Editing a nanobody against a Clostridium botulinum CHAP domain

The site on this CHAP domain-containing protein from Clostridium botulinum poses a mixed chemical problem. Its strands present hydrophobic side chains beside a glutamine and an arginine, while a neighbouring loop is rich in threonines and acidic residues. A binder has to cover the nonpolar surface and also replace the hydrogen bonds that polar groups lose as water leaves.

The target sequence is: MNKRRGLIQYRNGENEKPKVDDLLVFTDTEFGHVVIVTEVGDDYIEVIQQNMGSSSRDKFTLKYKNKKYFIGGKRSPAGWLRKANYN

The starting nanobody is: QVQLVESGGGLVQPRGSLRLSCAASGFIFEFYRMSWYRQAPGKEREMVSTISPRGNSTNYSDSVKGRFTISRDNAKNTVYLHMNSLKPEDTAVYYCNARLLDLNPWGQGTQVTVSS

The predicted pose of the binder on its target:
Amino acid sequence: MNKRRGLIQYRNGENEKPKVDDLLVFTDTEFGHVVIVTEVGDDYIEVIQQNMGSSSRDKFTLKYKNKKYFIGGKRSPAGWLRKANYN
Amino acid sequence: QVQLVESGGGLVQPRGSLRLSCAASGFIFEFYRMSWYRQAPGKEREMVSTISPRGNSTNYSDSVKGRFTISRDNAKNTVYLHMNSLKPEDTAVYYCNARLLDLNPWGQGTQVTVSS
């Protein structure tokens, strides 16, 4: 009946494929940086970044190896977050 | 279950040292900025120190700079606060906090008492 909101956390390089609307988590800054996945292709991920009233698009590689998914390129996220609903 | 469990508090003499630990479970620790806060009697809870997800950036309140050191061990899911040159005004309940977006769990706190 009641759905709970939460964020499921996935590490980069594990068995869950990123999906549109996931938030990629970057930990290479002082206070985490997230970007929103807008497209998932066979070998790429597109995202949109929101910065103080502006937006920009960026693109990362997506690799599938040994049943695991890796997002990389110029930077690699630590993982991604997904909204979840469950009773 | 998300859990943060502080330990290492106690009674200590002025100019003494104490090390607090905070063990985390139920979430991917290395995604989170970790912080120590404290609340003294009659005061609002205040930030003591923060440490970035990778441990490569730290920040301290003016009242503890040069005396306290925050660190983390991402392999052990633990954040530490090493407190040196303790003063009576450091007496407080110390809380561990994790932060990622709107995710903001807290520990239950550990008492540090510096005798006058």

Nothing here is measured in a lab: every structure and every effect is a computational prediction. Residues are numbered sequentially along each chain, without an antibody numbering scheme.

At the start, the binder's CDR1 loop lies against target Q9 to R11 and a patch formed by V25, A78, G79 and L81. CDR2 faces the target loop around T27 to E30, and CDR3 reaches target V34 and L81. Each mutant is made from the running best and compared with it, beginning with this design.

The first mutant carries S52N in CDR2, where the serine rests against target E30. Predicted binding is about the same, so the edit is not kept. The asparagine also touches target E30, while binder R54 loses its hydrogen bonds to target T27. In this setting the amide appears to find no new partner.

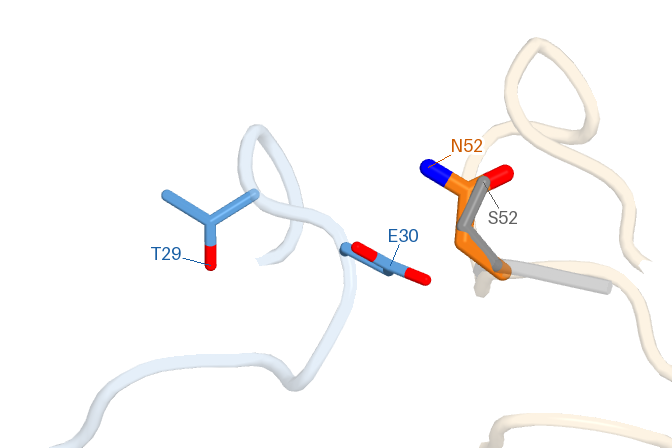
S52N is shown near target T29 and E30, with the old side chain gray, the new one orange and target residues blue. Each close-up shows one of several predicted models, with close polar atoms joined by dashes; only those that persist from model to model count as bonds in the text.

L103M changes a CDR3 leucine that only grazes target L7 and Q9. Predicted affinity rises, and this mutant becomes the running best. The methionine settles against target L7, probably because its longer, unbranched chain can bend toward a hydrophobic surface at the limit of leucine's reach.

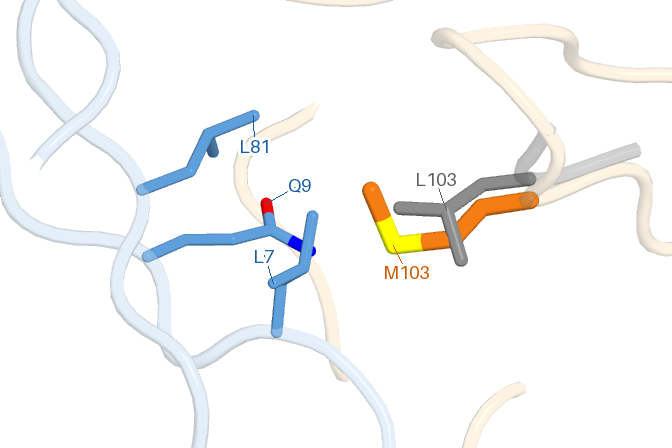
L103M is shown with target L7, Q9 and L81.

In CDR1, I28N replaces an isoleucine that lies along target Q9, Y10 and R11 and hydrogen-bonds to Q9 through its backbone. Predicted binding is much weaker, and I28 stays. The mutant cannot be placed reliably on the target, so its contacts are unknown. Asparagine is similar in size but polar, which suggests that nonpolar packing helps hold CDR1 against this strand.

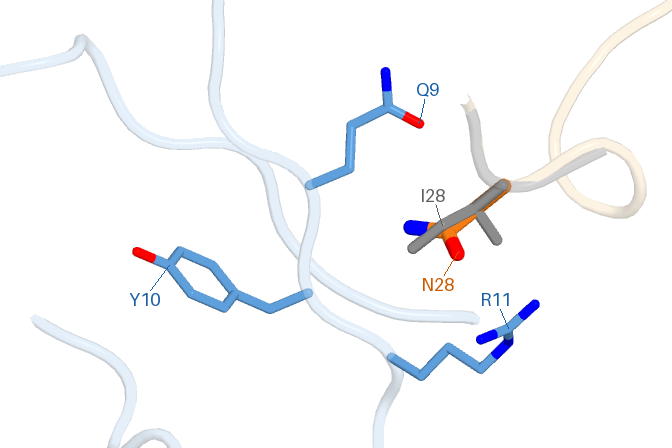
I28N is laid onto the earlier design's pose beside target Q9, Y10 and R11.

F31Q edits the binder phenylalanine that covers target V25, A78, G79 and L81. Predicted affinity falls sharply, and the edit is dropped. Again no trustworthy arrangement of the complex emerges. A flexible amide that prefers water is probably a poor substitute for a flat hydrophobic ring on this nonpolar patch.

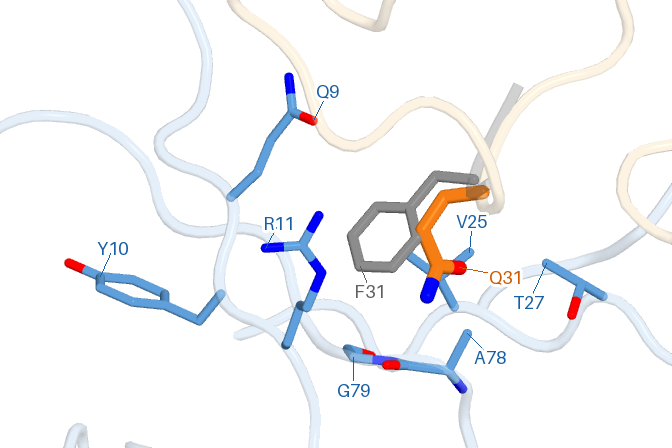
F31Q is laid onto the earlier design's pose among target residues including V25, A78 and G79.

F31H puts a histidine in place of the same ring over target V25, A78, G79 and L81. Predicted binding is far weaker, so the phenylalanine remains. The nanobody adopts a different pose, with the histidine against target N12. Taken with the glutamine result, this suggests that the patch calls for hydrophobic bulk, which a smaller, polar ring does not supply despite being aromatic.

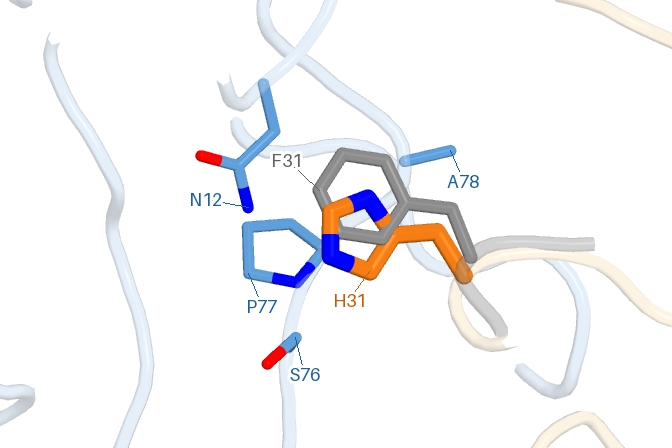
F31H is shown with target N12, S76, P77 and A78, with the old binder laid onto the new pose.

L101P alters the CDR3 leucine that touches target V34. Predicted affinity falls a long way, and the leucine is retained. The proline meets target L7 and L81 in a shifted pose, while binder L100 leaves target L81 and binder S52 and S57 leave target E30. Proline restricts the backbone, so it may reshape CDR3 enough to disturb even the CDR2 side of the interface.

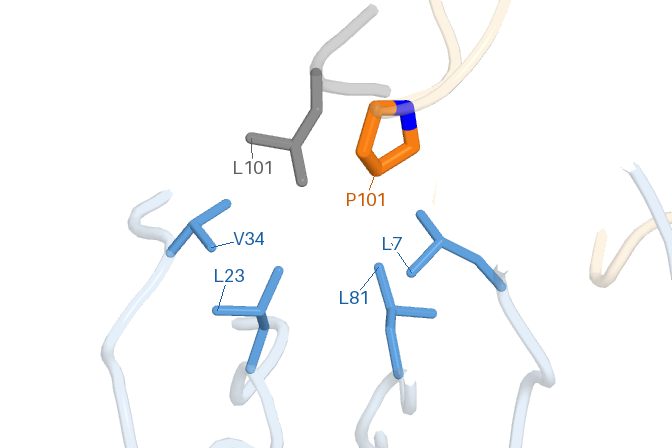
L101P is shown with target L7, L23, V34 and L81.

F27K replaces a CDR1 phenylalanine that makes only glancing contact with target Q9. The mutant's predicted binding is much weaker, and it is set aside. Both the lysine and binder F31 now lie against target Q9, so the contacts do not explain the loss. One possibility is that F27 supports the shape of CDR1 from within the nanobody.

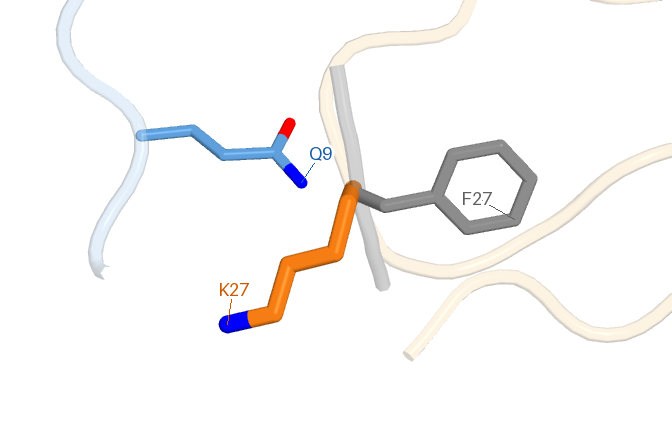
F27K is shown beside target Q9.

E30D shortens the binder glutamate that forms a salt bridge with target R11. Predicted affinity is essentially unchanged, and the running best keeps its glutamate. Aspartate makes the same salt bridge, plausibly because the flexible arginine can meet an acid of either length.

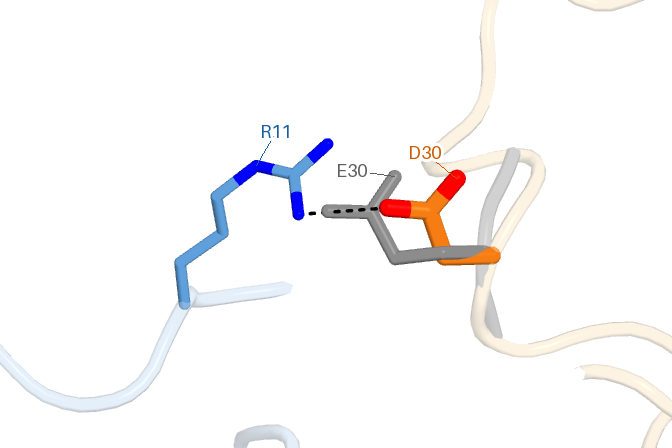
E30D is shown beside target R11.

L101I exchanges the binder leucine on target V34 for its isomer. Predicted binding holds about level, so the edit is not carried forward. The isoleucine contacts target L81 instead of V34. It seems to trade one hydrophobic contact for a comparable one without imposing proline's constraint on the loop.

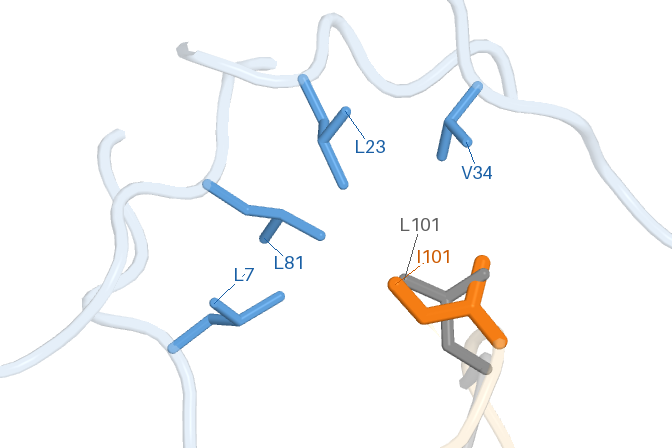
L101I is shown with target L7, L23, V34 and L81.

Back in CDR2, P53G removes a proline ring that leans on target T27. Predicted binding is stronger, and G53 joins M103 in the running best. The glycine hardly touches T27, but its neighbours rearrange. Binder R54 exchanges its earlier hydrogen bonds to target T27 for one between the two backbones, and binder N56 bonds to the backbone of target D28. Binder S52 eases away from target E30, while binder F31 gains contact with target Q9. Glycine's conformational freedom probably lets CDR2 fit the target loop's main chain better.

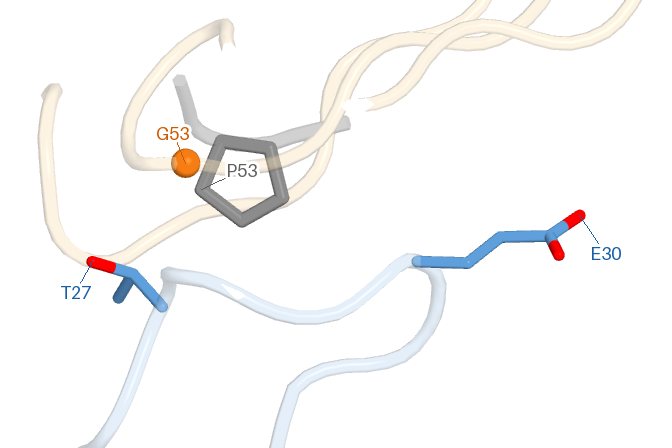
P53G is shown with target T27 and E30.

S52R replaces a binder serine that now only brushes target T27, T29 and E30. Predicted affinity falls steeply, and the edit is discarded. The arginine forms a salt bridge with target E30 and a hydrogen bond to the backbone of target T29, and binder M103 picks up contact with target L7. However, binder R54 loses its backbone bond to target T27 and its packing against T27 and D28. The bulky side chain may prop the loops apart, costing more than the charge pair returns.

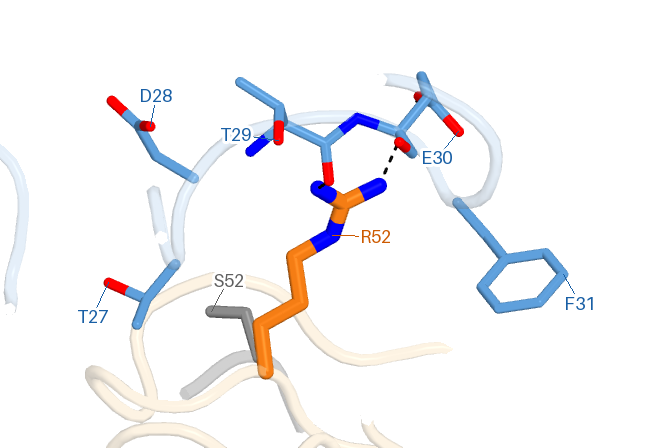
S52R is shown with the target loop from T27 to F31.

S52N now comes with glycine at position 53, again replacing the serine that skims target T27, T29 and E30. Predicted affinity rises, making this the running best. The asparagine hydrogen-bonds to the backbone of target T27 and T29 and sits against T29 and E30. Binder R54 gives up its packing on target T27, and binder N56 loses its hold on target D28. The same edit makes no real difference beside P53, so the more flexible loop likely lets the amide reach its partners. An edit's value can change once its neighbour changes.

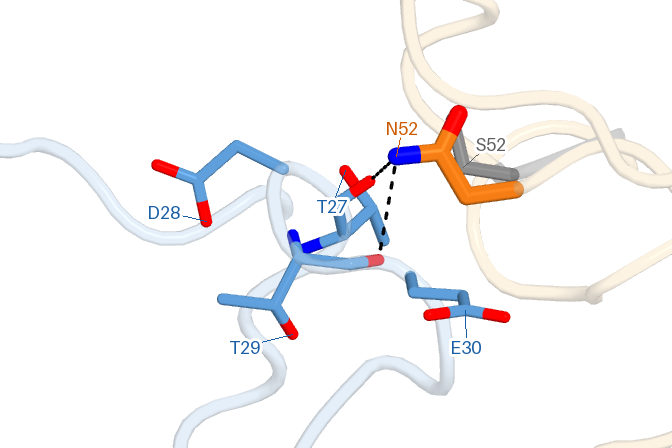
S52N is shown with target T27, D28, T29 and E30.

N56Y enlarges a CDR2 residue left at the fringe of target T27 and D28. Predicted binding is weaker, and N56 stays. The tyrosine finds no lasting contact with the target, although binder R54 gains packing on target T27 and a hydrogen bond to the backbone of target S76. These contacts leave the decline unexplained, though the polar loop seems to offer a large ring little to rest on.

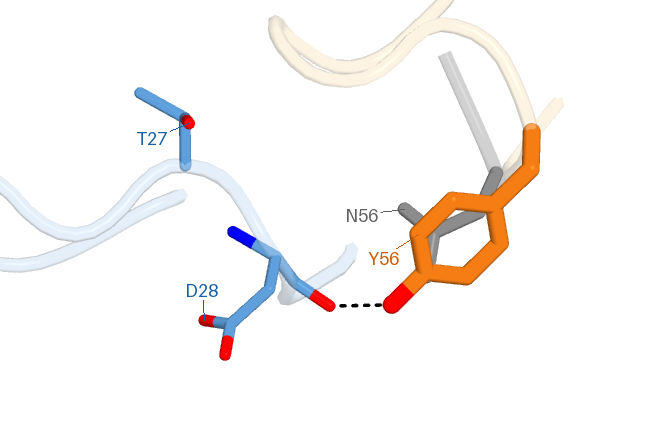
N56Y is shown near target T27 and D28.

R54A trims the binder arginine that touches target D28 and shares a backbone hydrogen bond with target T27. There is little change in predicted affinity, and the running best stands. Alanine preserves both interactions, though binder N52 no longer packs against target T29. This position appears to work mainly through its backbone, with little need for a positive charge even beside an aspartate.

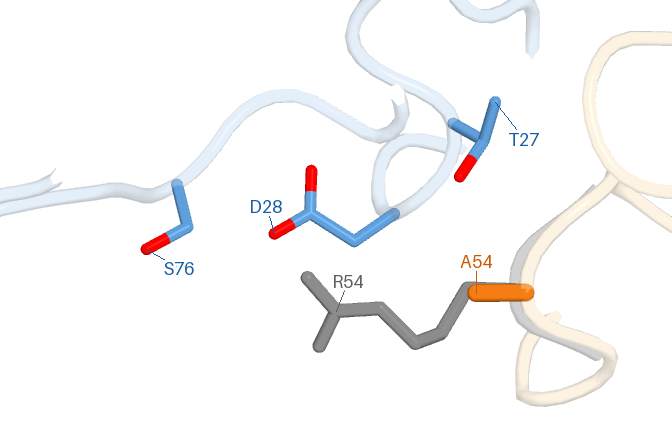
R54A is shown with target T27, D28 and S76.

R54S puts a small polar residue at the same spot against target T27 and D28. Predicted binding is again about the same, so R54 remains. Serine keeps the backbone bond and the D28 contact and adds hydrogen bonds to T27. Meanwhile, packing is lost between binder R33 and target F31 and between binder N52 and target T29. The changes may cancel, or the added bonds may merely replace bonds to water.

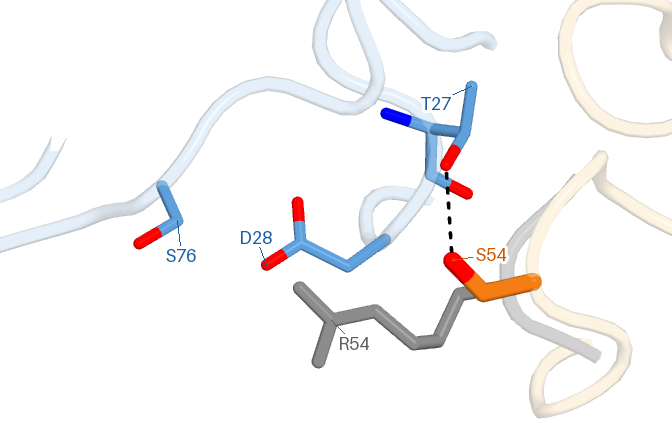
R54S is shown with target T27, D28 and S76.

N52G strips away the binder amide that bonds to the backbone of target T27 and T29 and rests on T29 and E30. Predicted binding becomes far weaker, and N52 is retained. Glycine scarcely reaches the loop. Binder N56 and S57 make new contacts along target D28 to E30, while binder I28 loses target Y10. The new contacts apparently cannot replace a well-placed asparagine, and a second consecutive glycine may leave CDR2 too loose.

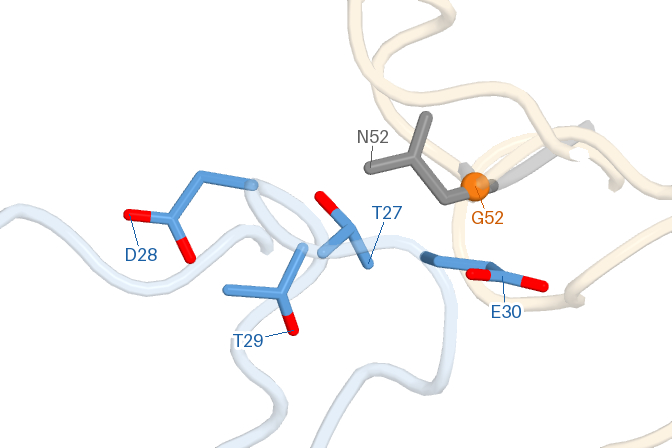
N52G is shown with target T27, D28, T29 and E30.

L101P is tried with the edited CDR2 in place, once more replacing the leucine on target V34. Predicted affinity falls heavily, and the edit is rejected. The proline touches target L7. Binder N52 loses its grip on target T29 and binder I28 leaves target Y10, despite gains for binder Y32, R54 and S57. A large loss in both backgrounds suggests that proline's difficulty lies in the shape it gives CDR3.

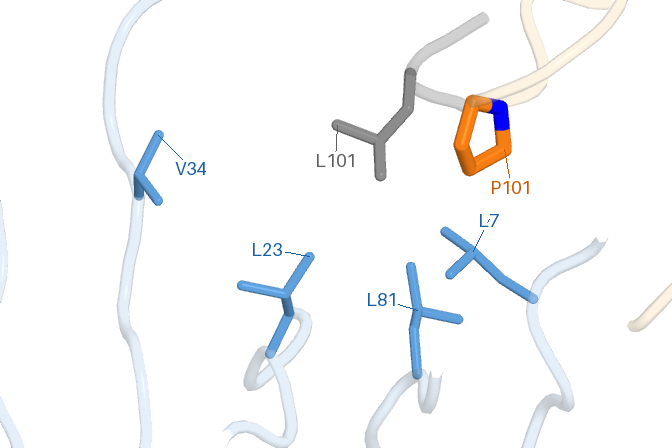
L101P is shown among target L7, L23, V34 and L81.

L100V shortens the adjacent CDR3 leucine, which lies against target L81. Predicted binding is much weaker, so L100 stays. Valine makes no consistent target contact. Binder Y32, G53 and R54 gain contacts, but binder N52 parts from target T29 and binder I28 from target Y10. Valine is still hydrophobic, so the likely problem is its shorter reach or its branching next to the backbone.

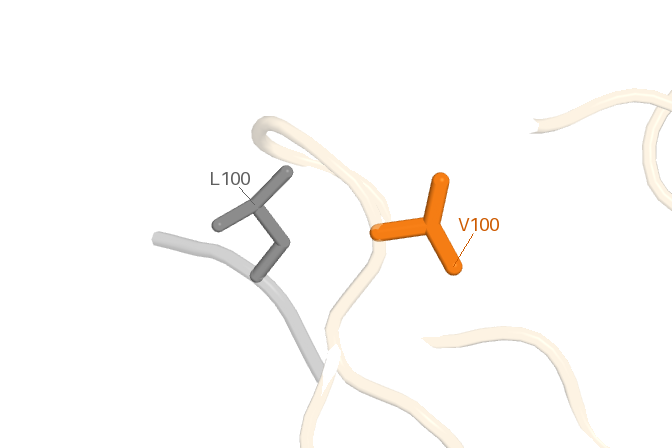
L100V is shown with the old binder laid onto the new pose and no target residue close enough to draw.

I28W places a large ring where the binder isoleucine spans target Q9, Y10 and R11 and makes a backbone bond to Q9. Predicted affinity falls, and the isoleucine is kept. Tryptophan preserves that bond, adds one to the backbone of Q9 and lies on Q9 and R11, but it misses Y10. Binder F31 also gains contact with target R11. The loss is milder than with asparagine, suggesting that nonpolar surface helps here and that isoleucine's compact shape fits better.

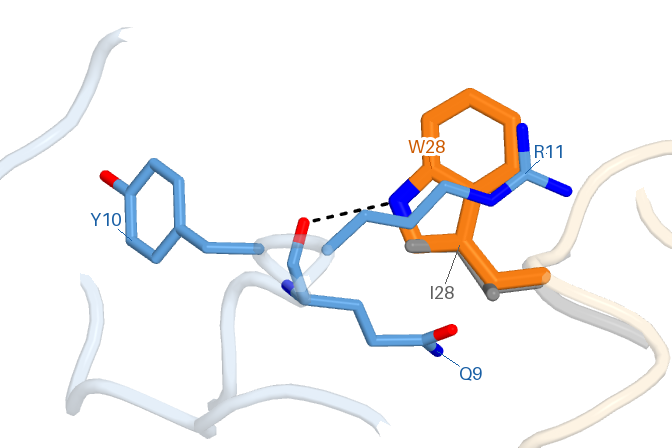
I28W is shown with target Q9, Y10 and R11.

The best design overall combines L103M, P53G and S52N. Its predicted binding is much stronger than that of the starting nanobody, and its interface is modelled with confidence.

Its sequence is: QVQLVESGGGLVQPRGSLRLSCAASGFIFEFYRMSWYRQAPGKEREMVSTINGRGNSTNYSDSVKGRFTISRDNAKNTVYLHMNSLKPEDTAVYYCNARLLDMNPWGQGTQVTVSS

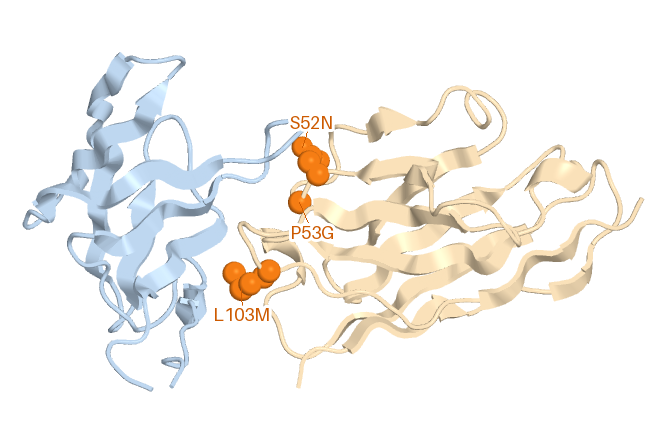
The whole final complex is shown with the target pale blue, the binder pale orange and the side chains that differ from the start as orange spheres.

Along the target's strands, the predictions favor hydrophobic side chains of fitting shape and reach. In CDR1, these are a compact I28 along target Q9 to R11 and the F31 ring over target V25, A78, G79 and L81. Beside them, either acid at binder position 30 pairs with target R11. Binder Y32 bonds to target Q9 and binder R33 touches target F31, though neither is tested by an edit. In CDR3, the favored residues are leucine at 100 for target L81, leucine or isoleucine at 101, and methionine at 103 for target L7.

At the target's polar loop, the predictions favor hydrogen bonds to the main chain, with asparagine at binder position 52 and glycine beside it at 53. Position 54 bonds through its backbone and accepts arginine, alanine or serine. The binder edits to avoid, by these predictions, are polar replacements for F27, I28 or F31, large rings at 28 or 56, arginine or glycine at 52, valine at 100 and proline at 101.